# Side-chain swaps in an antibody against a siderophore-interacting protein

An exposed stretch of β-sheet poses a mixed chemical problem. Backbone groups, polar side chains and hydrophobic patches lie close together, and a binder must cover the patches while replacing the hydrogen bonds that polar groups make with water. This site on a Streptomyces siderophore-interacting protein combines such strands with a short loop and a neighboring helix.

The target sequence: MRITLAVHMETGDRAGASDDLYGWLRQDPELRGLVRRESPLDAPAGAMGASSEVLTLVLAPDGPTAAVGAAVVVWLQNRRGNQTVTIHQPTGTQVVVSAEQVRALTAQGATELAQRVAEALQQ

The starting antibody Fv: VH: QVQLVQSGAEVKKPGASVKVSCKAFGYTFTEFAIHWVRQAPGQGLEWVGWIFPEIGETNYAQKFQGRVTMTRDTSISTAYMELSRLRSDDTAVYYCARNTAFYAGFAIWGQGTMVTVSS VL: DIQMTQSPSSVSASVGDRVTIACRASESISKQLNWYQQRPGKAPQLLIYAASKLESGVPSRFSGSGSGTDFTLTINSLQPEDFATYYCQQTEVVPVTFGGGTKLEIK

Folding the sequences together gives this model.
């Protein structure tokens, strides 16, 4: 299963945030060899906004969805501002997690959110 | 308020093309895929495909492969579905729809666009 | 492709009745099953997602159950506004597919 991670933010360095997420994911031994940077699949004339790189992971059916969920939630916990991570799946389904959502949670709440993300990614 | 607003009804002749628009309001357009679903008069729902606006990636039902093209313009938060080589059995209401975070159900639908194909 | 079979195709019932609608998938879809209500001339509205979870704003008289291949929508104590067509949908794999619909009519 190929998933796409995109970072959205209102202000600040979006490319820097995406690079930071990339570096974060590569620190996890389960994710290191799976994460890649990619340009958008198409670049039609007039397309704006998300022409910057996105991150992709190719997961086996029993792949490390728990690691992805935990990594995204922890990364957002440590960020300031209103960034959002979208995890796009081949079915056209998204899991969307915001820094604001994560900041409102207790440590147990953040663990439960990471599990919910992992479950949403599992088949 | 999250909302999808579609372009108006179209009447086309067989062999023509139609392009339906779907404008998003109340959320960040690139965060969610837009699905297209059609419904022939008196019939059930049929999935056409999706586009993920962030990267322009698409997935089409096999039945429409080669005749459908989905695009988007992120600067105006609008998705498009173009269907070519129209025939009478393409007569339907065409909906755009979006899921929500954490689940695949289509919680947000456009109002629908009637496309009539007649000679 | 996964075929979704709904039964019955139509049902006549009275206000206050309990109605059960079945949906069967041609292969396992785990809990990736959604239910929609559609009134004439309107877009479908999501009722149930993930087989059994109620969408925000949907009355508690609606409930869903099932996993794997066999799923059920139950409407307890029908109200006048519940007379509509109901569709199941699988979202486990592409292509996304819908059931043929169940028309719920007033008796």
């Amino acid at each position: 299963m190929r998933i796409t991670l995109a970072v959205h933010m209102e202000t600040g360095d979006r490319a820097g945030a995406s690079d930071d997420l990339y570096g974060w994911l590569r620190q996890d031994p389960e994710l290191r060899g799976l994460v890649r940077r990619e340009s958008p699949l198409d670049a039609p004339a007039g397309a704006m906004g998300a022409s910057s790189e996105v991150l992709t992971l190719v997961l086996a059916p029993d792949g490390p969805t728990a690691a992805v969920g935990a990594a995204v939630v922890v990364w957002l916990q440590n960020r300031r501002g209103n960034q959002t991570v979208t995890i796009h799946q081949p079915t056209g389904t998204q899991v969307v997690v915001s820094a604001e959502q994560v900041r409102a949670l207790t440590a147990q709440g953040a663990t439960e959110l990471a599990q919910r993300v992992a479950e949403a990614l599992q088949q | 308020q999250v909302q999808l607003v579609q372009s108006g009804a179209e009447v086309k002749k067989p062999g023509a093309s139609v392009k339906v628009s779907c404008k998003a309001f109340g959320y960040t357009f690139t965060e969610f895929a837009i699905h297209w679903v059609r419904q022939a008069p008196g019939q059930g729902l049929e999935w056409v495909g999706w586009i993920f606006p962030e990267i322009g990636e698409t997935n089409y039902a096999q039945k429409f492969q080669g005749r459908v093209t989905m695009t988007r313009d992120t600067s105006i938060s609008t998705a498009y579905m173009e269907l070519s080589r129209l025939r009478s059995d393409d007569t339907a209401v065409y909906y755009c729809a979006r899921n929500t975070a954490f689940y695949a159900g289509f919680a947000i639908w456009g109002q629908g666009t009637m496309v009539t194909v007649s000679s | 492709d996964i075929q979704m079979t709904q039964s019955p195709s139509s049902v006549s019932a009275s206000v206050g009745d309990r109605v059960t609608i079945a949906c069967r998938a041609s292969e396992s879809i785990s809990k990736q099953l959604n239910w929609y209500q559609q009134r004439p001339g309107k877009a479908p509205q999501l009722l149930i997602y993930a087989a059994s979870k109620l969408e925000s704003g949907v009355p508690s008289r609606f409930s869903g159950s099932g996993s794997g291949t066999d799923f059920t929508l139950t409407i307890n104590s029908l109200q006048p506004e519940d007379f509509a067509t109901y569709y199941c949908q699988q979202t486990e794999v592409v292509p996304v597919t819908f059931g043929g619909g169940t028309k719920l009519e007033i008796k």

All structures and binding effects here are computed, and none of these antibodies has been made or assayed. Numbering runs sequentially along each chain. Each design is compared with the template, the best design so far.

At the start, heavy-chain His35 and Trp50 hydrogen-bond to the target backbone around Pro90 to Gly92, while heavy-chain Phe102 lies between a strand and the helix.

## Design 1: heavy-chain Asn35 and Thr104

With asparagine in place of heavy-chain His35 and threonine in place of heavy-chain Ala104, predicted affinity falls sharply. In the template, His35 rests against target Gly92 and hydrogen-bonds to its backbone, and Ala104 touches target Thr93. Asparagine may be too short, or threonine too bulky, but the variant has no reliable pose and neither swap can be blamed alone. Both are dropped.

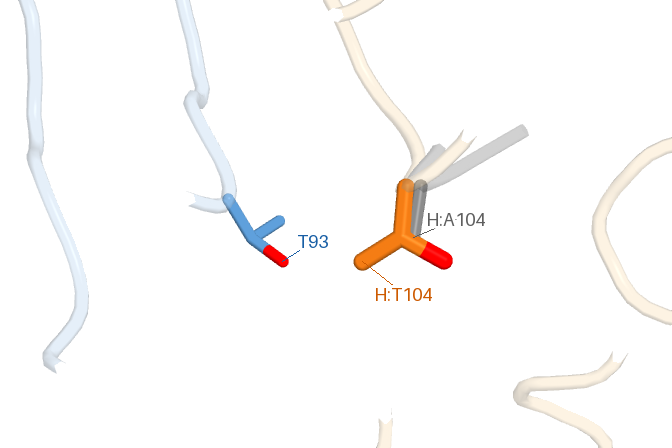
Threonine (orange) in place of heavy-chain Ala104 (gray), with target Thr93 (blue). Throughout, dashed lines are the polar contacts of just the one model drawn; the text goes by what most predictions agree on, which may be fewer bonds.

## Design 2: heavy-chain Asn32 and Thr55

If the heavy chain carries asparagine in place of Phe32 and threonine in place of Ile55, the target is expected to find it a much looser partner. Phe32 normally covers target Gln94 and Val96, and Ile55 meets target Pro40 and Val54. The new contacts are uncertain, though smaller, more polar side chains plausibly give up hydrophobic surface. The template stands.

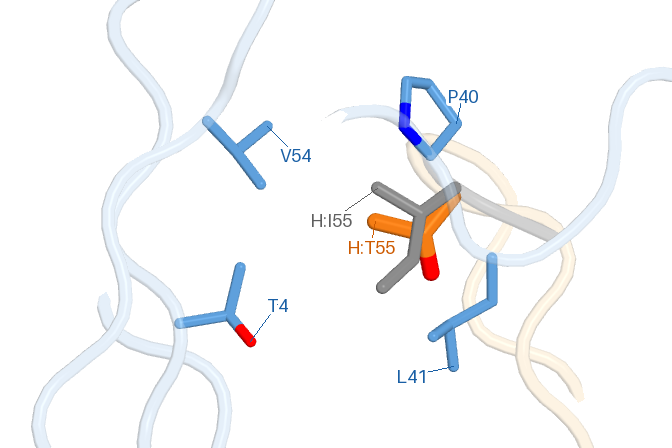
Threonine in place of heavy-chain Ile55, overlaid on the template's pose, with target Thr4, Pro40, Leu41 and Val54.

## Design 3: heavy-chain Arg31

The variant with arginine in place of heavy-chain Glu31 is predicted to be a worse binder than the template. Glu31 only grazes target His8, Thr84, Thr86, Gln94 and Val96. Arginine reverses the charge and adds length, but its placement is unresolved, and those faint contacts do not explain the loss. The swap is set aside.

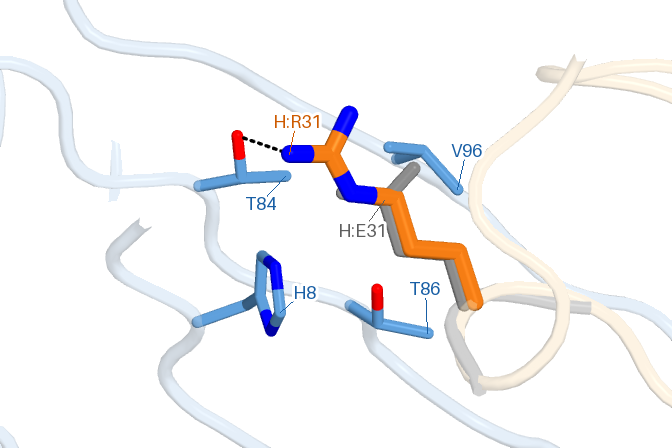
Arginine in place of heavy-chain Glu31, with target His8, Thr84, Thr86 and Val96.

## Design 4: heavy-chain Asn31

With asparagine in place of heavy-chain Glu31, computed affinity worsens. No dependable pose emerges. Since a short neutral residue and a long positive one both lose ground, glutamate's negative charge may be useful here even without a salt bridge. Glu31 stays.

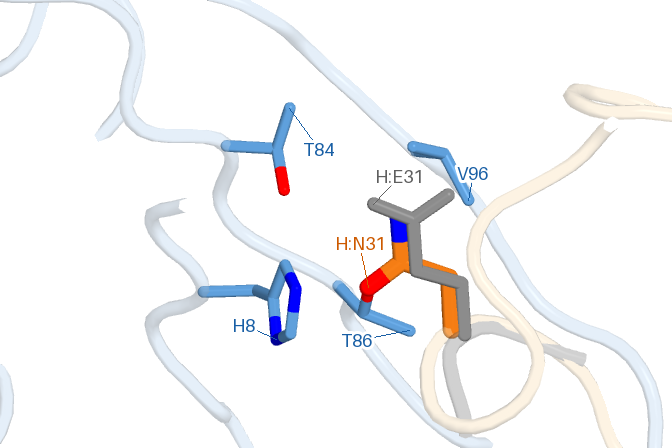
Asparagine in place of heavy-chain Glu31, with target His8, Thr84, Thr86 and Val96.

## Design 5: heavy-chain Tyr35 and light-chain Phe92

Engineering tyrosine in place of heavy-chain His35 and phenylalanine in place of light-chain Glu92 is predicted to make a looser partner. Glu92 merely brushes target Thr91 and Gln123, whereas His35 bonds to the backbone of target Gly92. Tyrosine, like asparagine, may fail to reproduce that bond, but the pose is uncertain and the light-chain swap could also contribute. Neither is kept.

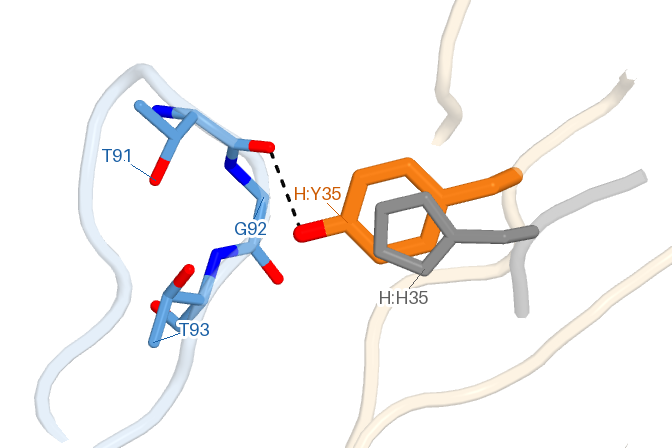
Tyrosine in place of heavy-chain His35, with target Thr91, Gly92 and Thr93.

## Design 6: heavy-chain Asp102

The variant with aspartate in place of heavy-chain Phe102 is modelled as a far worse binder. The template's ring nestles among target Val95, Val97, Leu113, Arg116 and Val117, a largely hydrophobic group. The variant cannot be placed with confidence, but a carboxylate there would probably pay heavily for shedding water, despite the nearby arginine. Phe102 remains.

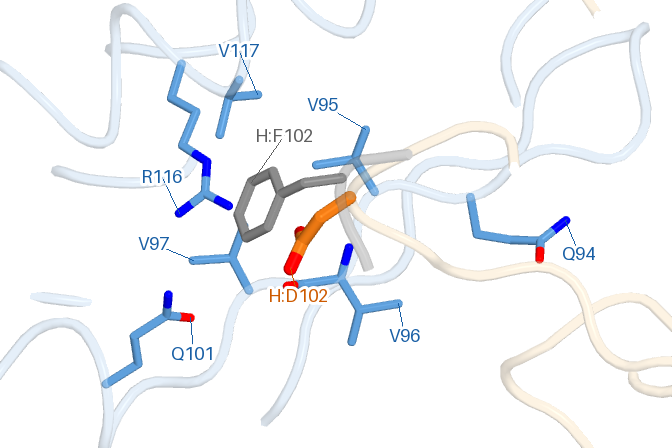
Aspartate in place of heavy-chain Phe102, overlaid on the template's pose, with target residues including Val95, Val97, Arg116 and Val117.

## Design 7: heavy-chain Leu101

With leucine in place of heavy-chain Ala101, predicted affinity declines. Alanine makes only glancing contact with target Gln94 and Val96, and leucine's position is unclear. Light contact need not mean spare room: the larger side chain may crowd the strand or disturb its own loop. The template is unchanged.

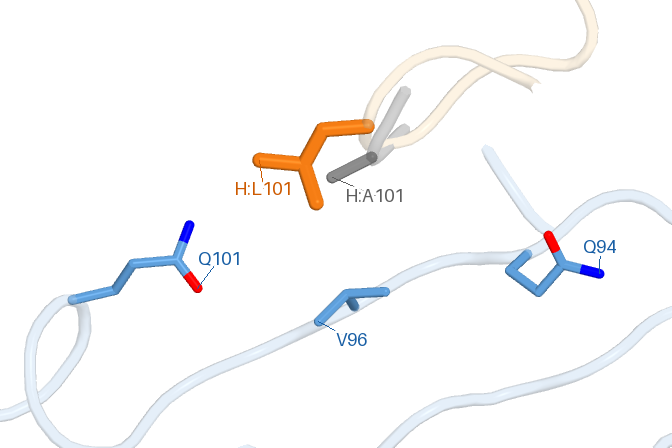
Leucine in place of heavy-chain Ala101, with target Gln94, Val96 and Gln101.

## Design 8: heavy-chain Asp54

If aspartate is put in place of heavy-chain Glu54, the target is expected to find the antibody a much tighter partner. Glutamate touches target Ala6 and forms a salt bridge with target Arg14. Aspartate instead lies against target His8 and His88 and hydrogen-bonds to both. The charge is the same, so the shorter reach probably suits this histidine pair.

The neighbors adjust too. Heavy-chain Thr30 and Glu31 gain backbone hydrogen bonds to target Gln94, and Glu31 settles against target Val96. Heavy-chain Phe32, Trp50 and Phe52 lose their packing against target Val96, His88 and Thr86, respectively. This design becomes the template.

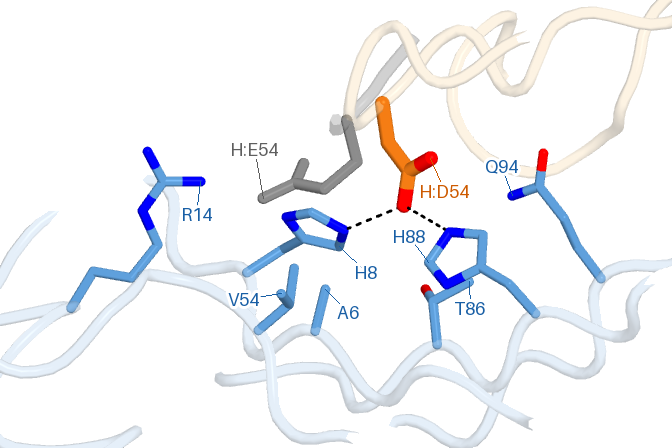
Aspartate in place of heavy-chain Glu54, with target residues including Ala6, His8, Arg14 and His88.

## Design 9: heavy-chain Ser53 and light-chain Asn32

The variant with serine in place of heavy-chain Pro53 and asparagine in place of light-chain Gln32 is predicted to be a better binder. Proline scarcely reaches target Gln94, while serine makes a backbone hydrogen bond to it, although heavy-chain Glu31 loses its own. Light-chain Asn32 touches target Gln123 as glutamine does. Removing proline frees a backbone NH and may relax the loop, but the swaps' contributions cannot be separated. Both enter the template.

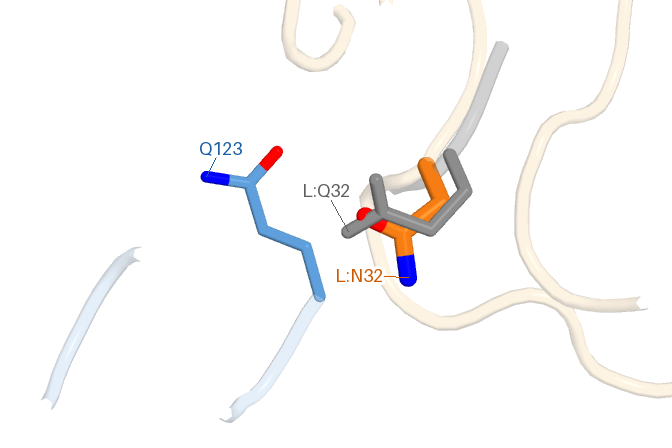
Asparagine in place of light-chain Gln32, with target Gln123.

## Design 10: heavy-chain Tyr55

With tyrosine in place of heavy-chain Ile55, computed affinity drops steeply. In the current template, isoleucine leans on target His88. Tyrosine meets target Val54 instead, and the antibody shifts. Heavy-chain Glu31 and Phe32 gain packing, but heavy-chain Thr30 and Ser53 lose their backbone bonds to target Gln94, and heavy-chain Phe52 leaves target Gly92. The large ring seems to fit only by displacing its neighbors, and it is not kept.

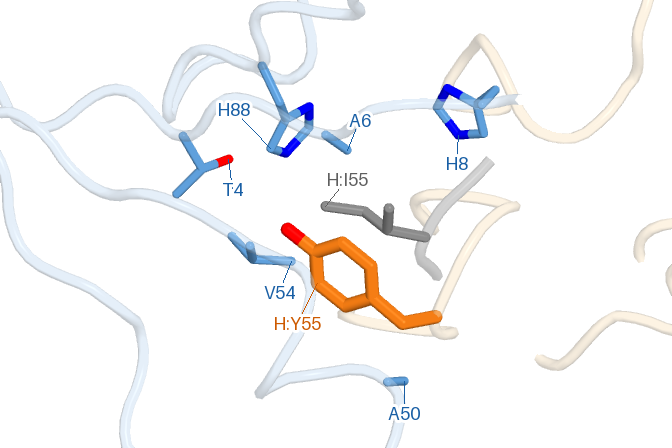
Tyrosine in place of heavy-chain Ile55, with target residues including Val54 and His88.

## Design 11: heavy-chain His52

Engineering histidine in place of heavy-chain Phe52 is predicted to give a far looser partner. Phenylalanine spans target His88, Gly92 and Gln94. Histidine keeps only the His88 contact and adds a hydrogen bond to target Thr4.

The pose moves, bringing new contacts with target His8, but heavy-chain Thr30 and Ser53 again lose their backbone bonds to target Gln94. The larger, nonpolar ring probably helps hold the loops in register with the strand. Phe52 stays.

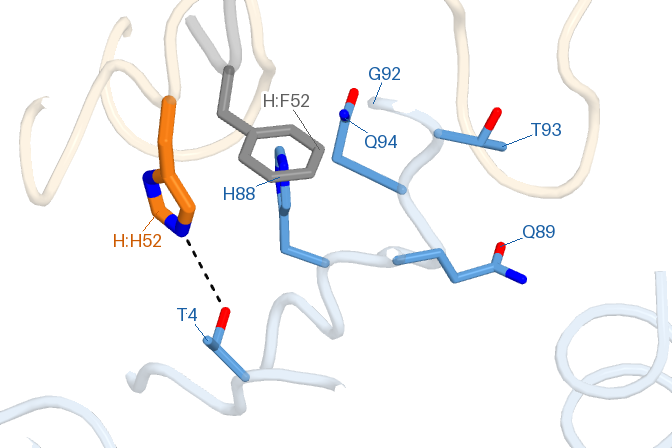
Histidine in place of heavy-chain Phe52, with target residues including Thr4, His88, Gly92 and Gln94.

## Design 12: heavy-chain Gly54 and Asp55

The heavy-chain variant with glycine in place of Asp54 and aspartate in place of Ile55 is modelled as a much worse binder. The swaps remove the carboxylate bonded to target His8 and His88, along with isoleucine's cover over the latter. No trustworthy pose results, but an aspartate one position along apparently cannot make up for these losses. The template stands.

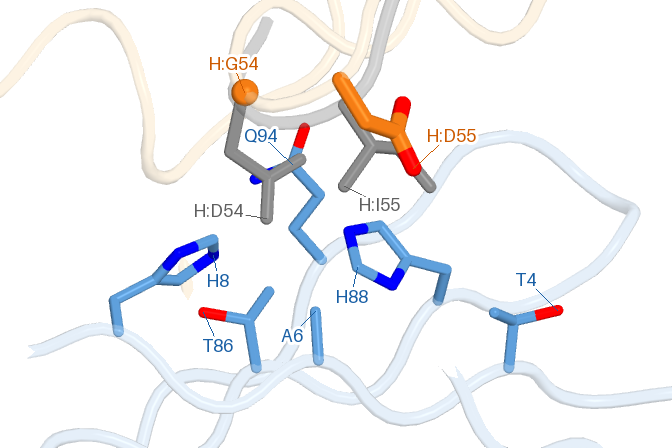
Glycine and aspartate in place of heavy-chain Asp54 and Ile55, overlaid on the template's pose, with target residues including His8 and His88.

## Design 13: light-chain Glu93 and Leu96

With glutamate in place of light-chain Val93 and leucine in place of light-chain Val96, predicted affinity improves. Both valines only skim target Thr91. Glutamate does likewise, but leucine reaches far enough to pack against it, and heavy-chain Glu31 regains its backbone bond to target Gln94. Leucine may fill a small gap, although neither swap is examined alone. Both join the template.

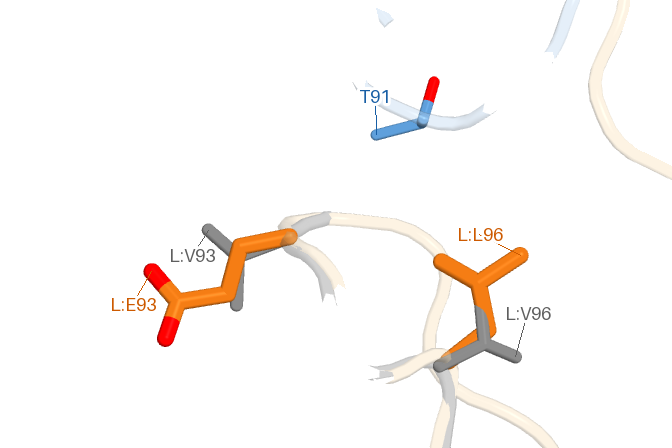
Leucine and glutamate in place of light-chain Val96 and Val93, with target Thr91.

## Design 14: heavy-chain Arg57

If arginine is put in place of heavy-chain Glu57, the target is expected to find the antibody about as tight a partner as before. Glutamate pairs with target Arg2, whereas arginine pairs with target Glu38 and touches target Pro44. One salt bridge seems to compensate for the other. The template keeps glutamate.

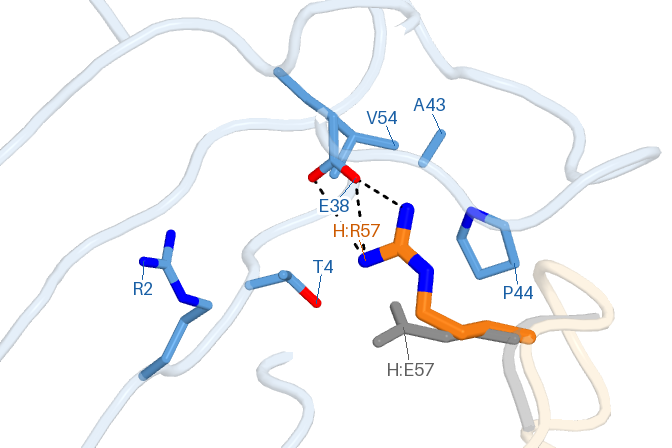
Arginine in place of heavy-chain Glu57, with target residues including Arg2, Glu38 and Pro44.

## The resulting antibody and the target's preferences

Design 13 is the best overall and is predicted to bind far better than the start, with a confidently modelled interface. It carries heavy-chain Ser53 and Asp54 and light-chain Asn32, Glu93 and Leu96.

Its sequence: VH: QVQLVQSGAEVKKPGASVKVSCKAFGYTFTEFAIHWVRQAPGQGLEWVGWIFSDIGETNYAQKFQGRVTMTRDTSISTAYMELSRLRSDDTAVYYCARNTAFYAGFAIWGQGTMVTVSS VL: DIQMTQSPSSVSASVGDRVTIACRASESISKNLNWYQQRPGKAPQLLIYAASKLESGVPSRFSGSGSGTDFTLTINSLQPEDFATYYCQQTEEVPLTFGGGTKLEIK

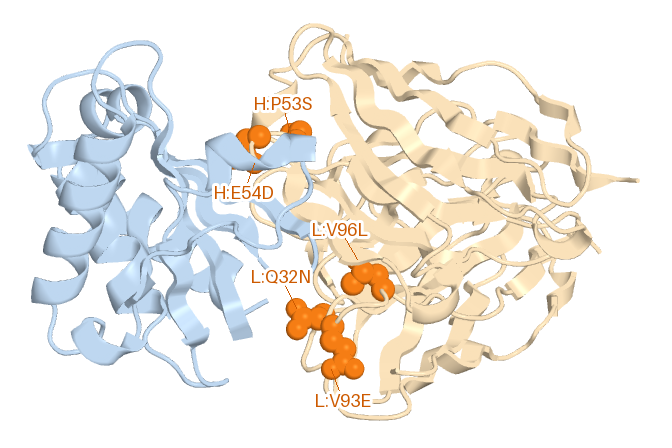
The final complex, with the target in pale blue, the binder in pale orange and side chains that differ from the start as orange spheres.

The predictions favor a binder that follows the target's loop and strand from Pro90 to Val96. Heavy-chain Thr30, Glu31, Ala33 and Ser53 make backbone hydrogen bonds to target Gln94, while heavy-chain His35, Trp50 and Asn99 bond to the target backbone at Pro90 or Gly92.

Around that core, the favored heavy chain has a short acid at 54 for the target's histidine pair, phenylalanine at 52 and isoleucine at 55 against target His88, and a hydrophobic ring at 102 between strand and helix. Glutamate is preferred at 31, while 57 accepts either glutamate or arginine. Heavy-chain Ser53 and light-chain Leu96, which meets target Thr91, are each supported only as part of a pair.

The predictions argue against polar replacements for the heavy-chain phenylalanines at 52 and 102, extra bulk at heavy-chain 55 or 101, and new contacts that come at the cost of the backbone bonds from heavy-chain Thr30 and Ser53 to target Gln94.